# Editing a nanobody against phenylethanolamine N-methyltransferase

The target is phenylethanolamine N-methyltransferase from Galeoidea, possibly a single domain of it.

Target sequence: MDVGSSPLWDLRHLFQTDTEFVSFREKWQEKEKKLRDSIKQVLKCDVHQNNPLHPVELEPVDCLMTSLCLEAACKDKAAYCTAVRNVTSLLKPGGMLIMITVLNETFYTVDKHKFSCLKFDQAFLEKTLKEAGYEIEQLENFIIPKTINTISDCDAAIFLVARKKECFVLNQ

Starting nanobody (VHH), numbered sequentially along the chain: QVQLVESGGGLVQAGGSLRLSCAASGFTHMVLYLAWYRQAPGKEREWVAAISPLYGQTKYADSVKGRFTISRDNAKNTVYLQMNSLKPEDTAVYYCYVHSKGEYWGQGTQVTVSA

Modelled complex:
């Protein structure tokens, strides 16, 4: 069964692609077509496992992209922190995380179905990433007025780029 | 410079169809929400249809469900509103709306549906 064109909250699909993210939708769809032509593997992913791709052992990647996944997959903040650490294990030291997430969202809808979402603010997000070993290189906050949001109750969307810190092995 | 330019409005008989276009340019940030609004004489502006690229979904006001379709042509940077089975009650100025780092509105295009 073919993967949907916009699996915003589902990490079971790992993409090996250019890490540049376009800020306008039409450029995104041009990039999406190129990405589909470049897909090498489609894997099951469970962010709650130490190796989210279990039982597959993938070599660490240069870039990890996630959109609207972890906040939907996690019941509480402790689970969120664990999930961040788990997916971070897929990324090389010095590798890049590109994340799109939402702030203070308690639910979102798909068609007529309503789904729970983990509520957190920007301070929690930044603290969690820093504690997981990231340096945040870019963060943009996009306020979403309640008057235009017919899908969820979030306050804002976040686009961020973070770098996984290098590990130093003391040679003895 | 951000610009939104609507076109495709006009006069049409009830039961007819029109396709509105909104050419968007100059955006340098992620686009979170694309919509059409309309304002009839003497009434408040009302929401008609929206695309949320963030959630990958479309939504419609109850008054237009099944008759109107919102869509995008990413190659042309254009948002469309296909309006079928038009009614006199659909007579309004139609506005394109984009949310990114702020709100952006087009100038509006007049749609007039005659009985």
């Amino acid at each position: 069964m073919d993967v949907g064109s916009s699996p915003l909250w589902d990490l079971r699909h790992l993409f090996q692609t250019d890490t540049e993210f376009v800020s306008f939708r039409e450029k995104w769809q041009e990039k999406e077509k190129k990405l589909r032509d470049s897909i090498k593997q489609v894997l099951k992913c469970d962010v709650h496992q130490n190796n989210p791709l279990h039982p597959v052992e993938l070599e660490p990647v240069d870039c990890l992209m996630t959109s609207l996944c972890l906040e939907a997959a996690c019941k509480d903040k402790a689970a969120y922190c664990t999930a961040v650490r788990n997916v971070t294990s897929l990324l090389k030291p010095g590798g890049m995380l590109i994340m799109i997430t939402v702030l203070n969202e308690t639910f979102y809808t798909v068609d007529k179905h309503k789904f729970s979402c983990l509520k957190f603010d920007q301070a929690f997000l930044e603290k969690t990433l820093k504690e997981a070993g990231y340096e945040i290189e870019q963060l943009e906050n996009f306020i979403i007025p309640k008057t235009i949001n017919t899908i969820s109750d979030c306050d804002a969307a976040i686009f961020l780029v973070a770098r996984k810190k290098e590990c130093f092995v003391l040679n003895q | 410079q951000v610009q939104l330019v609507e076109s495709g409005g006009g006069l049409v008989q009830a039961g007819g169809s029109l396709r509105l276009s909104c050419a968007a340019s100059g955006f340098t940030h992620m686009v979170l929400y694309l919509a059409w609004y309309r304002q009839a004489p003497g009434k408040e502006r009302e929401w008609v249809a929206a695309i949320s690229p963030l959630y990958g979904q479309t939504k419609y006001a109850d008054s237009v469900k099944g008759r109107f379709t919102i869509s995008r042509d990413n190659a042309k940077n254009t948002v469309y509103l296909q309006m079928n089975s038009l009614k006199p009650e659909d007579t309004a100025v139609y506005y394109c709306y984009v949310h990114s780092k702020g709100e952006y509105w087009g100038q509006g295009t007049q749609v007039t549906v005659s009985a």

All structures and outcomes here are computed, so each verdict reflects a prediction rather than a measurement.

## L54Y

The L54Y edit, in the binder's CDR2, is predicted to impair binding severely. In the starting design, L54 rests against target L68, whereas the tyrosine variant has no reliable bound pose. A larger, rigid ring may not fit where the branched leucine does. The starting design remains the parent, the best design so far and the basis for the next edit.

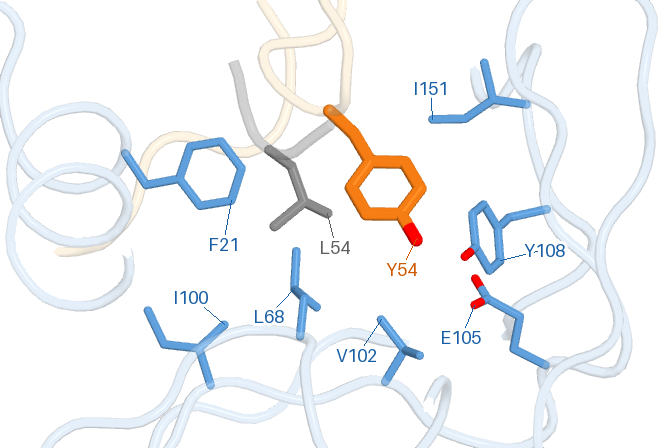
L54Y with target L68, I100 and Y108, showing the old side chain in gray, the new one in orange and target residues in blue. In every panel, a dashed line is a polar contact in that particular model; the discussion ignores those that don't recur across predictions.

## M30Y

With M30Y in CDR1, predicted affinity decreases sharply. The parent's M30 lies against target F142, but the variant cannot be placed on the target with confidence. Methionine is slender and flexible, and it may settle against that phenyl ring in a way tyrosine cannot. M30 stays.

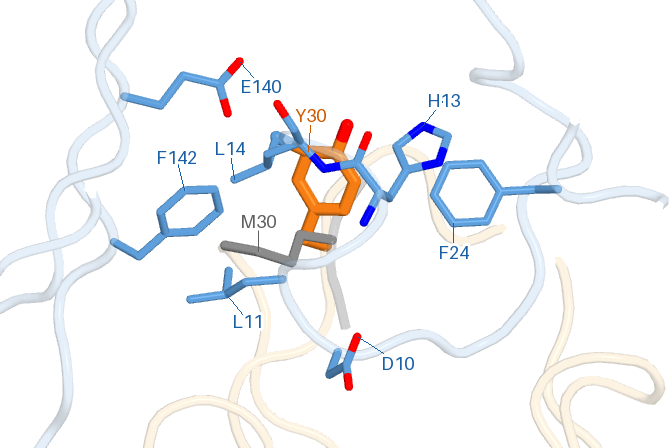
M30Y, shown with target F24, E140 and F142.

## L54F

The CDR2 variant L54F ranks far lower than the parent. No dependable pose emerges to show what replaces leucine's contact with target L68. Phenylalanine lacks tyrosine's hydroxyl and still fares badly, so that group alone is unlikely to explain L54Y. Both results suggest a preference for leucine's shape, and the parent is unchanged.

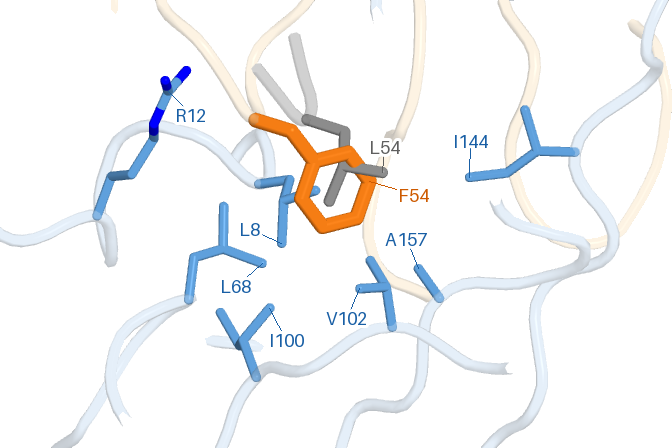
L54F, shown with target L68, I100 and A157.

## V31I

In CDR1, V31I is predicted to improve binding. V31 has no consistent target partner, while I31 reaches target Q16. The pose shifts, and binder M30 gains a contact with target I100.

Isoleucine keeps valine's branching next to the backbone and adds one carbon, which plausibly extends its reach without disrupting the loop. The benefit could come from the direct contact, the neighbor's added packing or both. This variant becomes the parent.

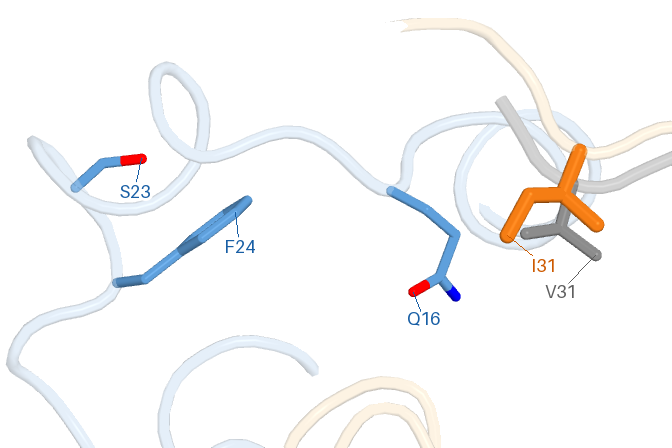
V31I, shown with target Q16, S23 and F24.

## L32F

Adding L32F to CDR1 puts the variant far behind the new parent in the prediction. L32 sits against a hydrophobic cluster of target F142, I144 and A157, and with phenylalanine the modelled complex becomes uncertain. Hydrophobicity alone appears insufficient, perhaps because the cluster leaves little room for a ring. The edit is dropped.

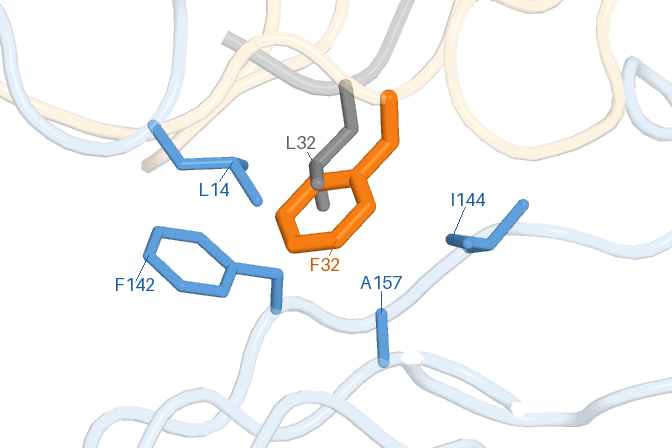
L32F, shown with target F142, I144 and A157.

## H99R

Predicted affinity decreases steeply with the CDR3 edit H99R. The parent's H99 hydrogen-bonds to the backbone of target I143 and touches target P145 and I148. Arginine yields no trustworthy pose. A backbone partner has little freedom to move, so the long, charged side chain may be unable to meet it at a suitable distance. The parent stands.

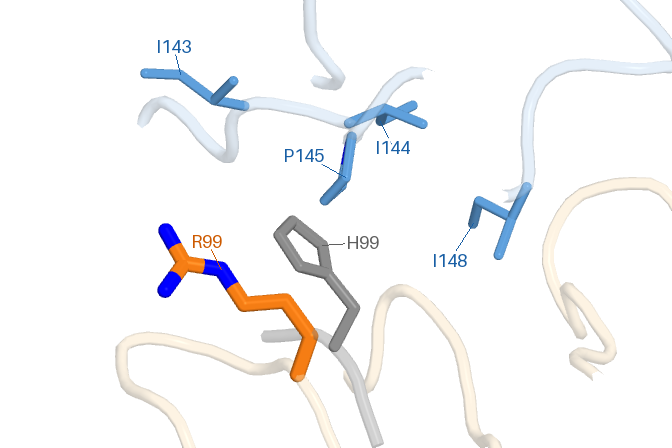
H99R, shown with target I143, P145 and I148.

## Q57L

Q57L, in CDR2, ranks lower than the parent. Q57 hydrogen-bonds to the backbone of target T109 and leans on target I151. Leucine keeps the I151 contact and adds target V110, but its side chain cannot form the hydrogen bond.

As the pose moves, binder W47 meets target T150, and binder K59 hydrogen-bonds to target T109 and the backbone of T150. These gains apparently do not make up for losing glutamine's polar contact, and Q57 is retained.

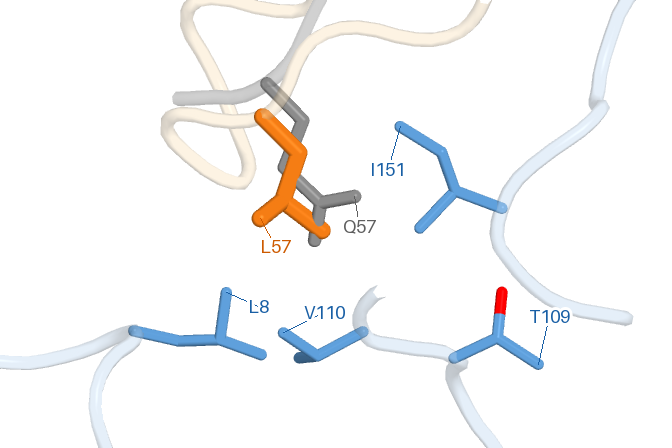
Q57L, shown with target T109, V110 and I151.

## L32D

The CDR1 edit L32D is predicted to impair binding greatly. Leucine's packing against target F142, I144 and A157 gives way to a complex too uncertain to interpret. Burying a carboxylate among nonpolar groups is probably costly. Together with L32F, this suggests that the site needs both hydrophobicity and a particular shape, and L32 stays.

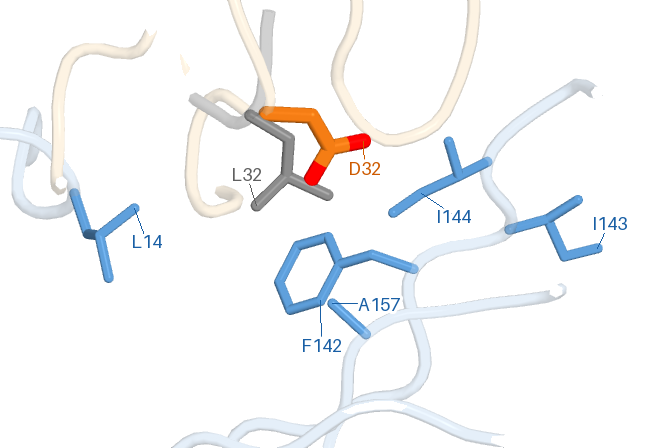
L32D laid onto the parent's pose, with target F142, I144 and A157.

## H99N

With H99N in CDR3, the variant comes out far ahead in the prediction. Asparagine preserves the hydrogen bond to the backbone of target I143 while giving up histidine's contacts with target P145 and I148. The binder repositions, and its Y33 gains packing against target I144 and N149, plus a hydrogen bond to N149.

A compact polar side chain may hold the backbone bond while letting CDR1 seat better, a reading that also fits the result for the longer arginine. The parent now carries V31I and H99N.

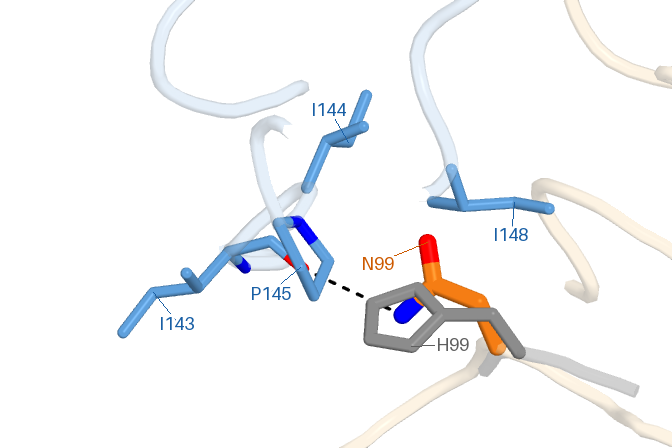
H99N, shown with target I143, I144, P145 and I148.

## A35L

A35L, at the end of CDR1, brings a large decrease in predicted affinity. A35 only grazes target I148, and the leucine variant finds no convincing placement. The added bulk might crowd the interface or the nanobody's own side chains, though the contacts do not settle this. Alanine is kept.

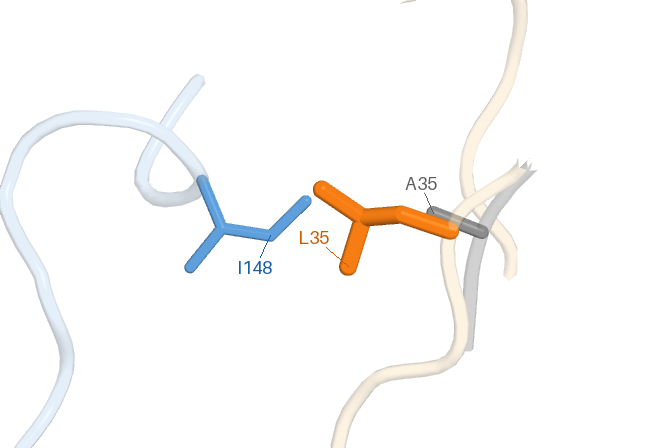
A35L laid onto the parent's pose, with target I148.

## Y97H

The CDR3 variant Y97H ranks about level with the parent. Either ring lies against target I148. In the shifted pose, binder K59 gains a hydrogen bond to target T109, and binder N99 picks up a contact with I148 as binder Y37 loses one. The smaller ring seems tolerated, with these changes roughly cancelling. The edit is not carried forward.

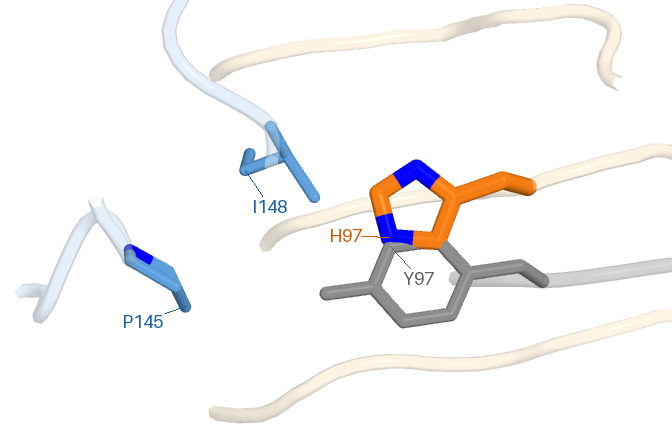
Y97H, shown with target P145 and I148.

## Y33V

In CDR1, Y33V is predicted to impair binding. Y33 spans target I144, I148, N149 and I151 and hydrogen-bonds to N149, whereas valine reaches only I148. The pose also changes, with binder N99 gaining a contact to I148 and binder Y37 losing one. The likely cost is the loss of tyrosine's broad surface and hydrogen bond, although this variant cannot separate the two. Y33 remains.

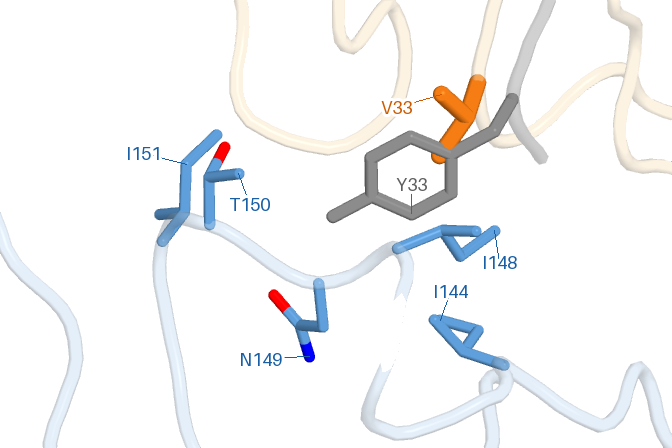
Y33V, shown with target I144, I148, N149 and I151.

## P53I

Predicted affinity is essentially unchanged by P53I in CDR2. Proline makes no persistent target contact, and isoleucine merely brushes target M1. The pose adjusts, and binder Y33 loses its contact with target I151. Position 53 appears to contribute little directly, and the parent keeps its proline.

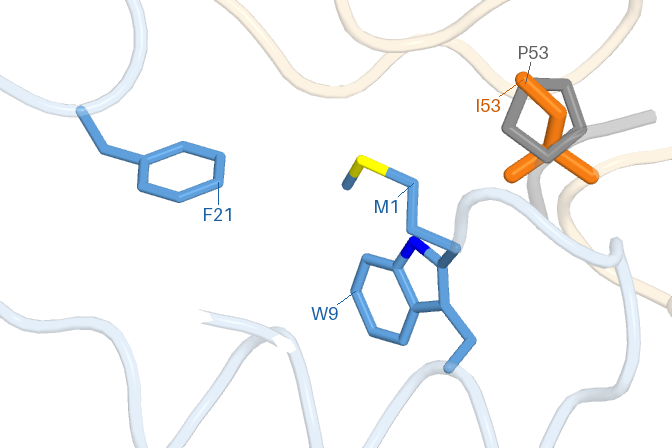
P53I, shown with target M1, W9 and F21.

## L54D

The CDR2 variant L54D comes out far behind in the prediction. In the current parent, L54 touches both target L68 and A157, while aspartate leaves the binding mode unresolved. A short, charged side chain would cover these nonpolar residues poorly and be costly to strip of water. The edit is discarded.

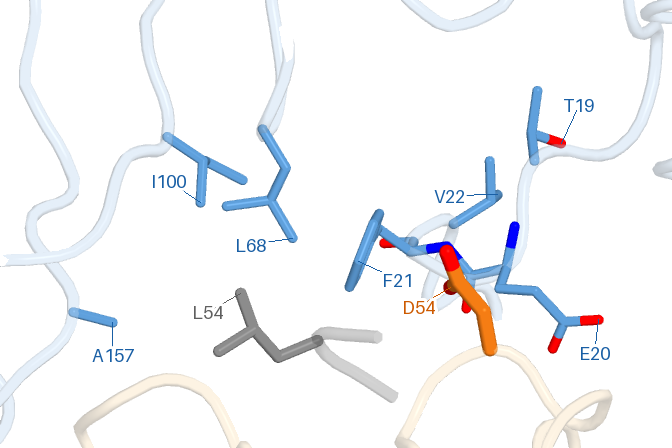
L54D laid onto the parent's pose, with target L68, I100 and A157.

## L54H

At the same position, L54H ranks far lower than the parent. Leucine's contacts with target L68 and A157 have no counterpart to inspect, because the histidine variant has no credible pose. With three different rings and a carboxylate all disfavored, the site seems to select for aliphatic character and shape together. L54 is kept.

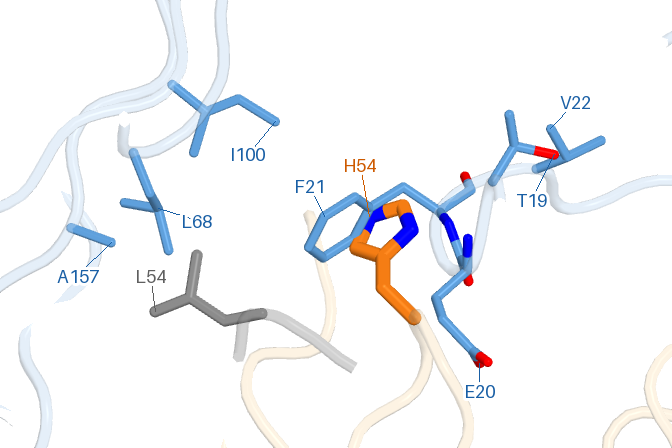
L54H laid onto the parent's pose, with target L68, I100 and A157.

## The design with V31I and H99N

The best design overall carries V31I and H99N. It ranks far higher than the starting nanobody, and its interface is predicted with confidence.

Final sequence: QVQLVESGGGLVQAGGSLRLSCAASGFTHMILYLAWYRQAPGKEREWVAAISPLYGQTKYADSVKGRFTISRDNAKNTVYLQMNSLKPEDTAVYYCYVNSKGEYWGQGTQVTVSA

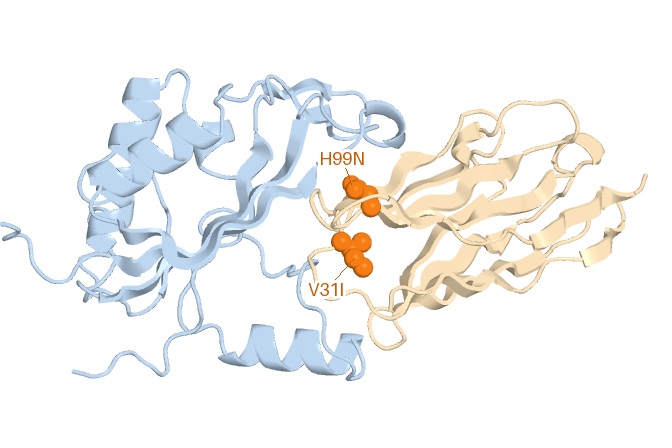
The whole final complex, with the target in pale blue, the binder in pale orange and the V31I and H99N side chains as orange spheres.

## What this target wants from a binder

The predictions favor closely fitted nonpolar side chains in CDR1 and CDR2: binder M30 against target I100 and F142, L32 against target F142 and I144, and L54 against target L68 and A157. At binder position 31, they prefer isoleucine to valine. At 33, they favor a broad tyrosine that covers target I144, I148 and I151 and hydrogen-bonds to N149.

They also favor polar side chains that meet the target's backbone, namely binder Q57 at target T109 and the compact N99 at target I143. Further modelled hydrogen bonds join binder H29 to target E140, Y55 to target E105 and S152, and K59 and K101 to the backbones of target D111 and N141, respectively. No edit tests these four binder positions.

The changes to avoid, on these predictions, are aromatic rings at binder positions 30, 32 and 54, aspartate at 32 or 54, leucine's bulk at 35 and arginine at 99. Shrinking Y33 to valine or trading Q57's amide for leucine carries a smaller but clear predicted cost. Isoleucine at 53 and histidine at 97 are tolerated without an expected gain.